The starting design is a 64-residue minibinder set against the endoribonuclease YbeY from a Planctomycetota bacterium. All structures and binding effects described here come from calculation, with no experimental measurement behind them.

Target sequence: MFRQSWSRIETFLPILTRFGTIPTTPIVPAPIQLCAMHKSPLIGKLEHACLWLAIESLEFIYRSMPIATEIRFSSRCVKLPKRTIEQAVAQIASDYGWEDGEISIAIVDDAQIHQVNLEYLKHDYPTDVISFDTTESESFLEGDVIASAQTAHRIATENQWPAPQELLLYIIHGMLHVIGLEDSTESQAKKMRAQEKYYLEAILGDSTVCKEAR

Starting binder sequence: QNLSEEEQTKEMKRLGKLFLKVANLLTSSKRRQKRFLRFMYKHFSKKYPSPKAQQAFLDIIDAV

The two are predicted to dock like this:
Amino acid sequence: MFRQSWSRIETFLPILTRFGTIPTTPIVPAPIQLCAMHKSPLIGKLEHACLWLAIESLEFIYRSMPIATEIRFSSRCVKLPKRTIEQAVAQIASDYGWEDGEISIAIVDDAQIHQVNLEYLKHDYPTDVISFDTTESESFLEGDVIASAQTAHRIATENQWPAPQELLLYIIHGMLHVIGLEDSTESQAKKMRAQEKYYLEAILGDSTVCKEAR
Amino acid sequence: QNLSEEEQTKEMKRLGKLFLKVANLLTSSKRRQKRFLRFMYKHFSKKYPSPKAQQAFLDIIDAV
């Protein structure tokens, strides 16, 4: 803790400038944020403690900032709450060491995703998810996921499990690719399926959500 | 392997239009659309190095 405190103070203004331009309404005014810090049992100290606590709280807020996630629903045939998608993106990114980033998620129909697949990959077959890893920095995650809600609905119906869980699986799969996992070898595919199962269970809290039924 | 400048230009126009369509699916933010398109430009400009082909893609970005 102490070995980073002063260096973070010296860079504080650049972070606040970036932070202030991105999270215009997140927590609410900085004064309220400082009052919320008083909930800690450690904040009984006076002026020195208040400054130290403010530094600690700013570092916590900065580390806790979610990946900036934009979600667009061009298909609503599967009901998957936006909050659930945001949670999955944030948890995967955090677990893989990303504290800052920008992710776009598009929920589309089969026609839209098929058109992308046909024009880009020149393949005329359905696909469930397309992802782009556009990261160019070691400190800022960037990526995009396109998932077909219609494919998720069809596959879930055929296998008699919930369509929202199938669609969430596509988003998790796309995000794991964005993070850098591959699935072209048997070993890689085994790891991918294990991570998919882990995140499905962590997000949904349901141990019956199993990739084995896929 | 050795596409003509005209063939490279045609392919970069196709890719630029494709990825503009993808960008519109992903986000309504002009900033995020340009970010996505610039990344794709950097990738494909290595494969299609003709200056005219590269400008065809850049023109699509500039129109966003």
């Amino acid at each position: 803790m102490f070995r980073q405190s002063w260096s973070r103070i010296e860079t504080f203004l650049p972070i606040l400038t970036r932070f202030g331009t991105i999270p215009t309404t997140p927590i609410v005014p900085a004064p309220i944020q400082l009052c919320a810090m008083h909930k800690s049992p450690l904040i009984g100290k006076l002026e020195h403690a208040c400054l130290w606590l403010a530094i600690e709280s700013l570092e916590f807020i900065y580390r806790s900032m979610p990946i900036a996630t934009e979600i667009r629903f061009s298909s609503r045939c599967v009901k998957l709450p936006k909050r659930t998608i945001e949670q999955a993106v944030a948890q995967i990114a955090s677990d893989y060491g990303w504290e800052d980033g920008e992710i776009s998620i598009a929920i589309v129909d089969d026609a839209q995703i098929h058109q992308v697949n046909l024009e880009y990959l020149k393949h005329d077959y359905p696909t469930d998810v397309i992802s782009f890893d556009t990261t160019e920095s070691e400190s800022f995650l960037e990526g995009d996921v396109i998932a077909s809600a219609q494919t998720a609905h069809r596959i879930a119906t055929e296998n008699q499990w919930p369509a929202p869980q199938e669609l969430l699986l596509y988003i998790i799969h796309g995000m794991l690719h964005v993070i850098g996992l591959e699935d072209s070898t048997e070993s890689q595919a085994k790891k991918m399926r294990a991570q998919e199962k882990y995140y499905l269970e962590a997000i949904l809290g349901d141990s019956t959500v199993c990739k084995e039924a896929r | 392997q050795n596409l003509s400048e005209e063939e490279q230009t045609k392919e970069m126009k196709r890719l630029g239009k494709l990825f503009l369509k993808v960008a519109n699916l992903l986000t309504s933010s002009k900033r995020r659309q340009k970010r996505f398109l610039r990344f794709m430009y950097k990738h494909f400009s290595k494969k299609y190095p003709s200056p005219k082909a590269q400008q065809a893609f850049l023109d699509i970005i500039d129109a966003v």

The binder meets the target with two helices and the loop between them. On its first helix, Leu18, Phe19, Val22 and Leu25 lie along a target helix bearing Gln112, Val116 and Glu119, and reach Tyr120 just beyond it. Binder Leu26 rests on the target's sheet, while Thr27 and Ser28 in the loop hydrogen bond to target Glu70.

The second helix brings positive charge to an acidic surface. Its Arg31, Arg32 and Arg35 pair with target Glu102, and its Lys42 with target Glu136. Between these charges, binder Phe36 and Met40 cover target Phe132.

## Trial 1: F39H

The substitution F39H is predicted to leave binding about the same. Binder Phe39 lies against target Thr134 and Glu136. Histidine keeps both contacts and adds hydrogen bonds to the Thr134 backbone and to Glu136. A polar ring suits this polar loop, but new hydrogen bonds replace ones made with water, which may be why there is no clear gain. The starting design remains the best design so far.

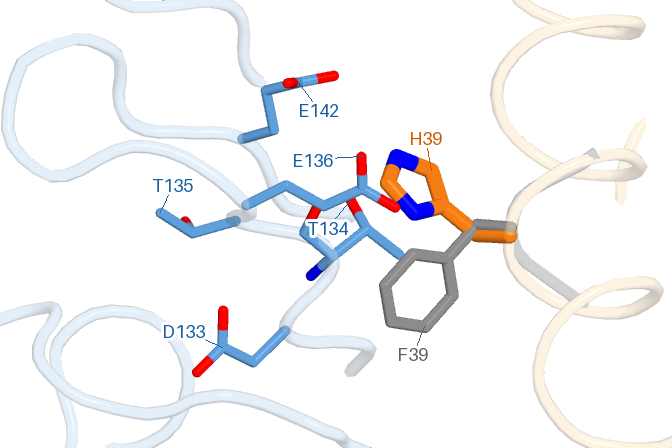
F39H beside target Thr134 and Glu136, with the old side chain in gray, the new one in orange and target residues in blue. Dashes in these pictures mark polar contacts in a single prediction; a bond that most other predictions lack is treated as absent in the text.

## Trial 2: L26F/K42R/P49Q

Together, L26F/K42R/P49Q are predicted to diminish binding. On the binder, Phe26 touches the same target residues as leucine did (Ser104, Asp144 and Ile146), Arg42 keeps the salt bridge to Glu136, and position 49 stays clear of the target. The losses lie elsewhere: binder Ser28 gives up its backbone hydrogen bond to Glu70, and binder Arg32 its bonds to the backbone of Ala68 and Ile103. This trial alone cannot assign the blame, and the set is dropped.

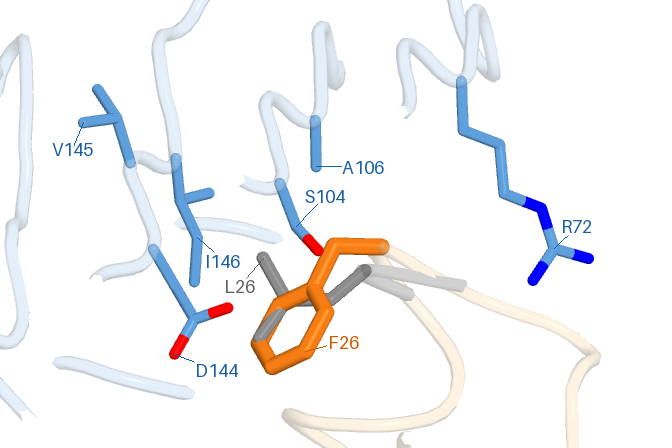
L26F with target Ser104, Asp144, Ile146 and their neighbors.

## Trial 3: L26F

On its own, L26F is also predicted to diminish binding. The ring stays against target Ser104 and Asp144 but loses Ile146. Binder Ser28 again loses its bond to Glu70, and binder Arg32 its bond to Ala68. Position 26 comes just before the binder's loop, so extra bulk here probably nudges the loop away from its partners. Leucine stays.

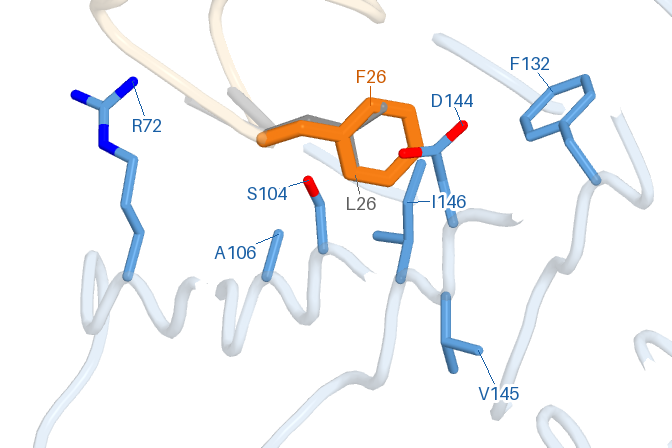
L26F among target Ser104, Phe132, Asp144 and Ile146.

## Trial 4: S29Y

The calculation for S29Y predicts diminished binding. Ser29, in the binder's loop, only grazes target Glu70, whereas tyrosine settles against it. Meanwhile binder Arg32 loses its hydrogen bonds to the backbone of Ala68 and Ile103, and binder Phe19 leaves Phe132. The added surface seems a poor trade for those interactions, and serine is retained.

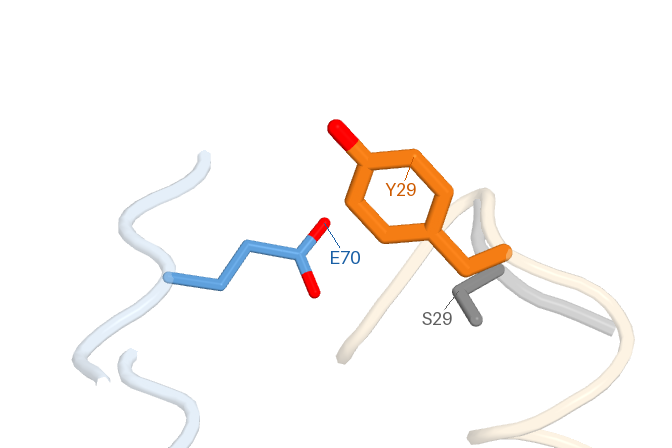
S29Y next to target Glu70.

## Trial 5: L18F/F39H/K42R

The combination L18F/F39H/K42R is predicted to boost binding. Binder Leu18 touched target Glu119 and Tyr120; phenylalanine instead spreads along the target helix over Gln115, Val116 and Glu119. Binder His39 hydrogen bonds to the Thr134 backbone and Glu136, and Arg42 maintains the salt bridge to Glu136. Target Glu119 also changes its salt-bridge partner from binder Lys21 to Arg14, with binder Glu11 now close by.

F39H made little difference alone, which points toward the other substitutions or their combination, but neither is isolated here. All three are carried forward in what is now the best design so far.

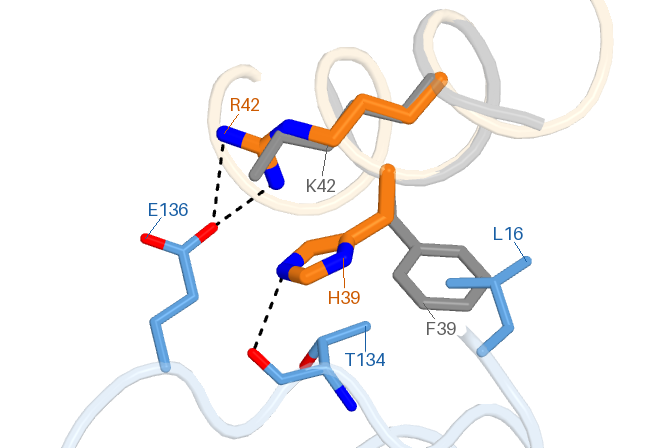
F39H and K42R near target Thr134 and Glu136, with the old binder overlaid on the new pose.

## Trial 6: R42K

Restoring lysine with R42K is predicted to diminish binding. Either side chain forms a salt bridge with target Glu136, so the contacts at this position do not explain the difference. Arginine's longer reach and broad guanidinium group may engage the carboxylate more comfortably. Because only this residue changes, the comparison shows that Arg42 contributes in the present design, and it is kept.

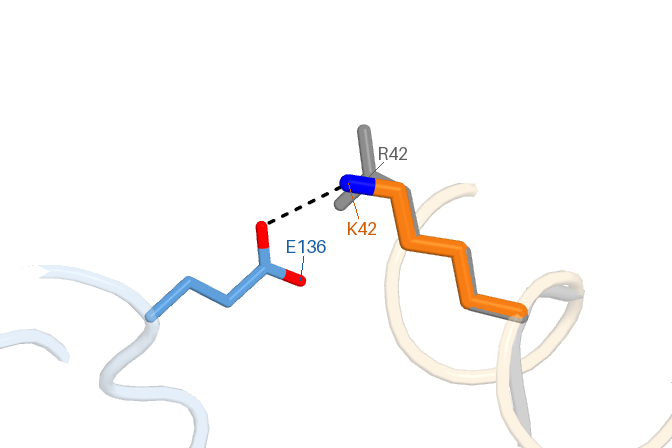
R42K and target Glu136, with the old binder superimposed on the new pose.

## Trial 7: F44G

With F44G, the design is predicted to have diminished binding. Binder Phe44 leans on target Tyr120, and glycine has no side chain to replace that contact. Glycine also tends to destabilize helices. A looser second helix might affect the first, where binder Arg14 loses its salt bridge to Glu119 and Phe18 slips off Gln115. Phenylalanine remains.

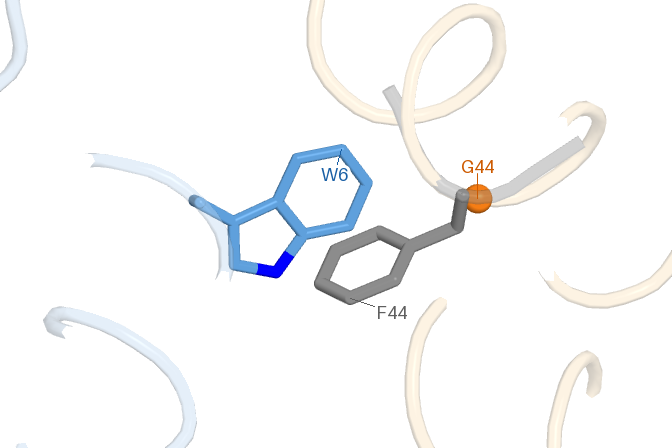
F44G with target Trp6, the old binder overlaid on the new pose.

## Trial 8: L15F

L15F is predicted to diminish binding. Binder Leu15 sits against target Glu119, while phenylalanine leaves it and only brushes Tyr120. Binder Phe19, one helical turn along, loses Glu119 too. The rigid ring apparently fits this spot less well than the smaller leucine, and it is not adopted.

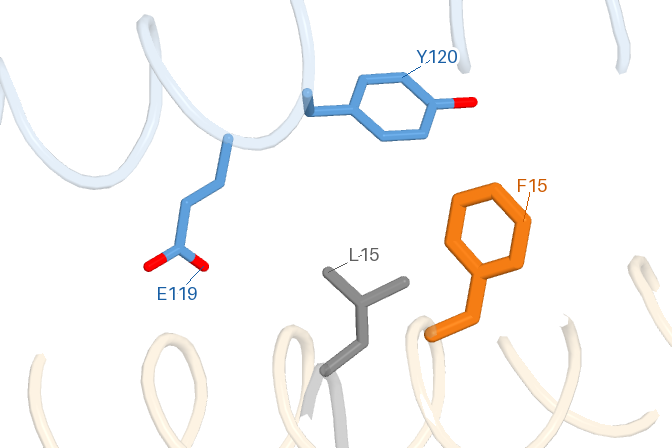
L15F near target Glu119 and Tyr120.

## Trial 9: L15M/L25I/L26P

The set L15M/L25I/L26P is predicted to diminish binding sharply. The binder can no longer be placed reliably, so there are no new contacts to read. Previously, its Leu15 touched target Glu119, its Leu25 backbone bonded to Arg72, and its Leu26 covered Ser104, Ala106 and Asp144. Proline, which lacks a backbone NH and can distort a helix, is a plausible culprit, although the effects cannot be separated. None is kept.

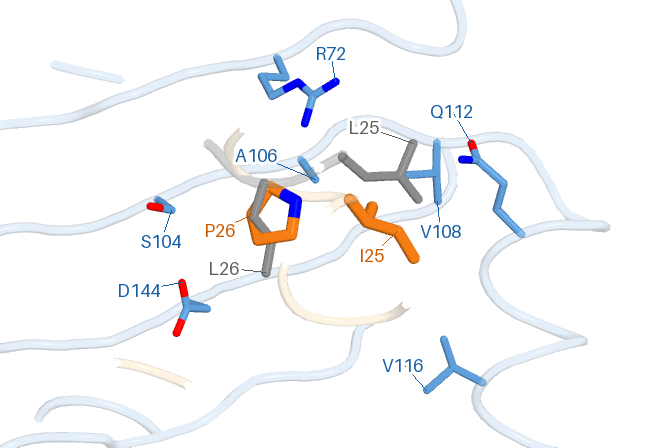
L26P and L25I with target Arg72, Ser104, Ala106, Gln112 and Asp144.

## Trial 10: H43K

For H43K, the prediction is greatly diminished binding. Binder His43 rests against target Tyr120, which lysine hardly reaches. Binder Phe18 also loses Gln115, and Phe19 loses Glu119. A compact ring may suit the tyrosine better than a flexible, charged chain, though these modest changes do not fully explain so large an effect. Histidine stays.

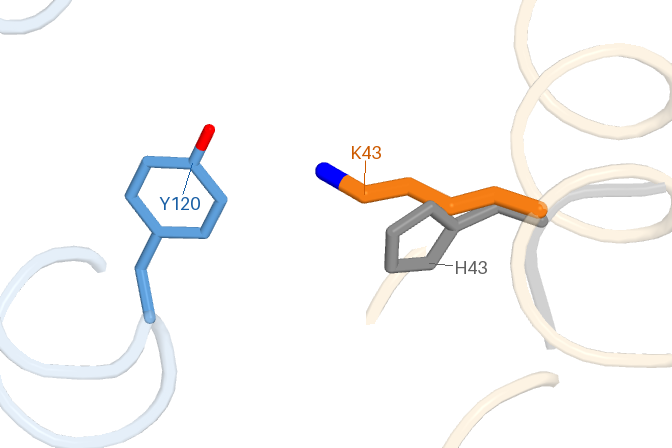
H43K beside target Tyr120, with the old binder laid over the new pose.

## Trial 11: F19Y/T27E/R32K

Combining F19Y/T27E/R32K is predicted to diminish binding severely, and no dependable binding arrangement emerges. Each substitution alters an existing contact. F19Y adds a hydroxyl to the binder ring that lay against target Glu119 and Tyr120. T27E puts a negative charge where threonine bonded to target Glu70, inviting repulsion. R32K replaces the arginine that tied together target Ala68, Glu102, Ile103 and Ser104. Any of these could contribute, and all are discarded.

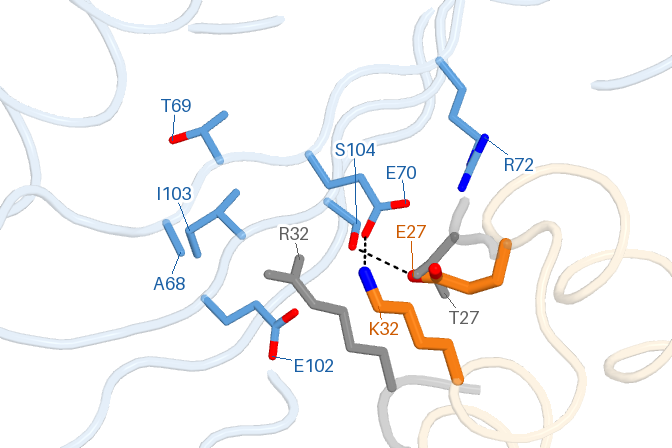
R32K and T27E facing target Ala68, Glu70, Glu102, Ile103 and Ser104.

## Trial 12: R32K

Even alone, R32K is predicted to diminish binding greatly. Binder Arg32 hydrogen bonds to Ser104 and the backbone of Ala68 and Ile103, and forms a salt bridge with Glu102. Lysine still touches Glu102 and pairs with Glu70, but those hydrogen bonds vanish and the binder shifts on the target.

Since the charge is unchanged, the likely requirement is geometry: arginine's flat guanidinium can donate hydrogen bonds across a span that lysine's single amino group cannot cover. Arg32 is retained.

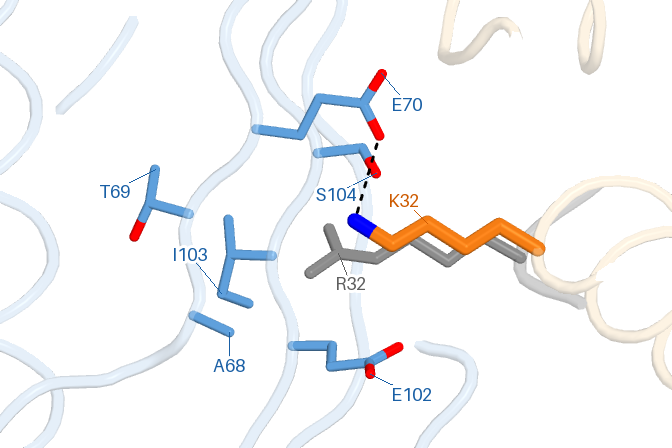
R32K among target Ala68, Glu70, Glu102, Ile103 and Ser104.

## Trial 13: L26N/S28Y/H43M

Binding is predicted to diminish steeply with L26N/S28Y/H43M. Binder Asn26 hydrogen bonds to target Asp144 and touches Ile146, but leaves Ser104 and Ala106. Binder Tyr28 turns to Arg72, abandoning serine's bonds to Glu70, and Met43 does not hold histidine's contact with Tyr120. The new hydrogen bonds apparently fail to repay what is lost, though no single substitution can be blamed. The best design so far is unchanged.

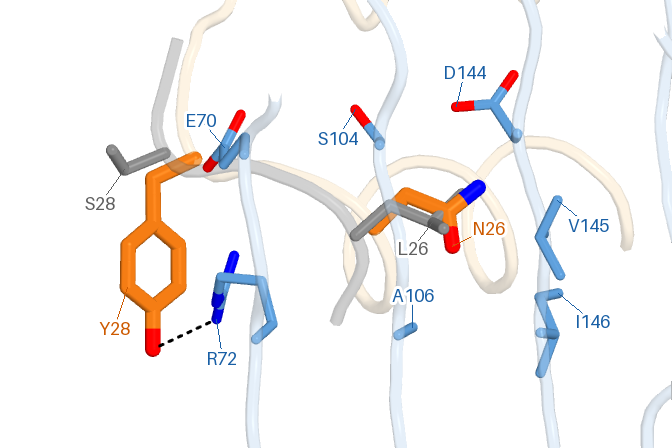
L26N and S28Y with target Glu70, Arg72, Ser104, Ala106 and Asp144.

## Trial 14: R31Q

R31Q is predicted to diminish binding by a wide margin. Binder Arg31 forms a salt bridge with target Glu102, while the shorter, neutral glutamine finds no lasting partner. Contacts along the first helix rearrange as well. Although other binder arginines lie nearby, this acidic patch seems to need the charge at position 31 too, so arginine stays.

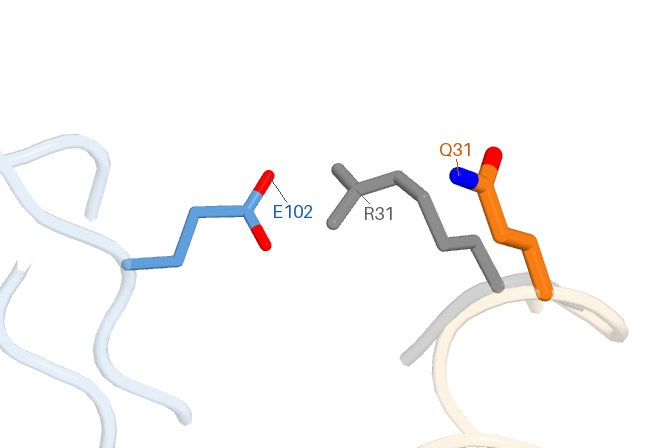
R31Q opposite target Glu102.

## Trial 15: F19W

F19W is predicted to boost binding. Binder Phe19 touched target Glu119 and Tyr120; tryptophan keeps both and extends to Val116 and Phe132. Its larger ring system probably fills the hydrophobic space between the target's helix and sheet more completely. Binder Phe44 loses contact with Tyr120, but close like-charge pairings also disappear, between binder Glu11 and target Glu119 and between binder Lys47 and target Lys122. This variant becomes the best design so far.

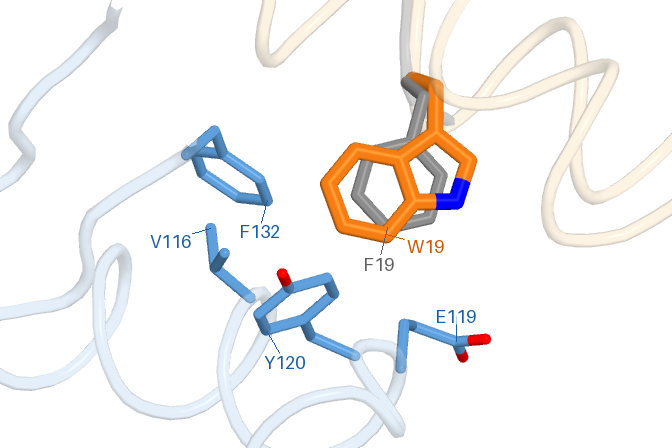
F19W with target Val116, Glu119, Tyr120 and Phe132.

## Trial 16: L26F

In the design carrying Trp19, L26F is once more predicted to diminish binding. The ring keeps all of leucine's partners and adds target Phe132 and Val145. However, binder Ser28 loses its hydrogen bonds to Glu70, and Leu25 parts from Gln112. The Ser28 backbone bond has broken in each Phe26 variant, supporting the idea that bulk here displaces the loop. Touching more of the target does not ensure a better design, and leucine is kept.

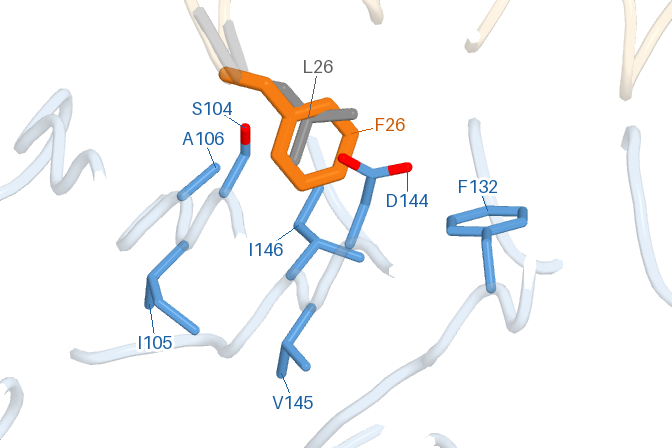
L26F against target Ser104, Ala106, Phe132, Asp144, Val145 and Ile146.

## Trial 17: R31H/R32D/H43L

R31H/R32D/H43L is predicted to diminish binding drastically, leaving the binder without a credible placement. Binder His43 has no stable target contact by now, but Arg31 and Arg32 both engage target Glu102. Histidine is mostly neutral, and aspartate brings negative charge to an already acidic site. Given the earlier single substitutions, losing these arginines is the likeliest cause. The set is rejected.

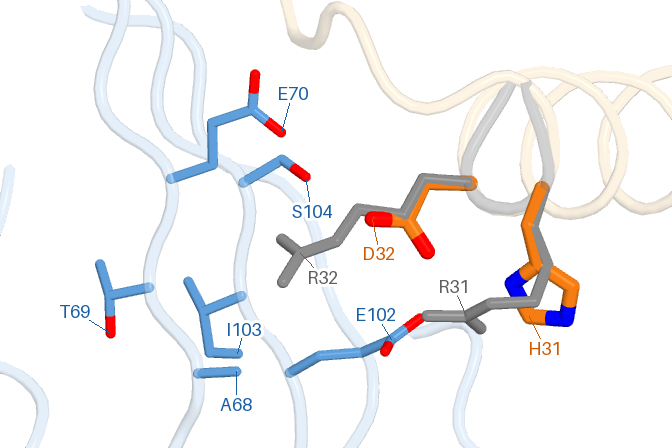
R32D and R31H near target Glu70, Glu102 and Ser104, with the variant overlaid on the earlier design's pose.

The best design overall comes from trial 15 and carries L18F/F19W/F39H/K42R. It is predicted to bind better than the starting design, and its interface is modelled with confidence.

Final binder sequence: QNLSEEEQTKEMKRLGKFWLKVANLLTSSKRRQKRFLRHMYRHFSKKYPSPKAQQAFLDIIDAV

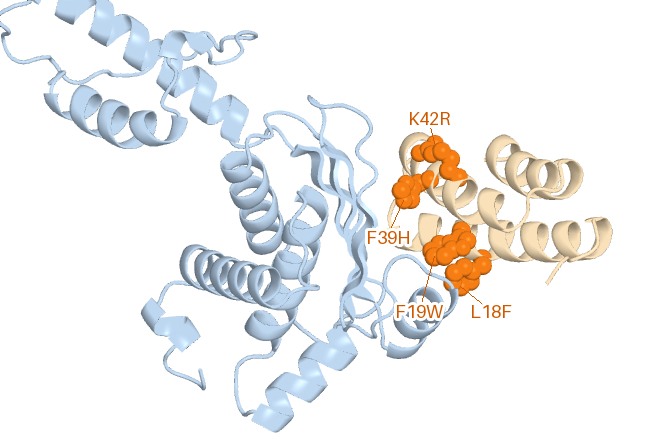
The whole final complex, with the target in pale blue, the binder in pale orange and side chains that differ from the start as orange spheres.

For this target, the predictions favor arginine at binder positions 31 and 32, facing target Glu102 and the neighboring backbone, and at position 42, facing Glu136. Lysine is a poorer choice at both 32 and 42. They also favor tryptophan at binder position 19, spanning target Val116, Tyr120 and Phe132. Binder Phe18 and His39 fit the best design, but neither shows a benefit of its own.

Between these regions, the predictions favor leucine at binder position 26 and small polar loop residues, with Thr27 and Ser28 bonded to target Glu70. They disfavor aromatic bulk at binder positions 15, 26 and 29, lysine at 43, glycine at 44, and removing positive charge opposite target Glu102.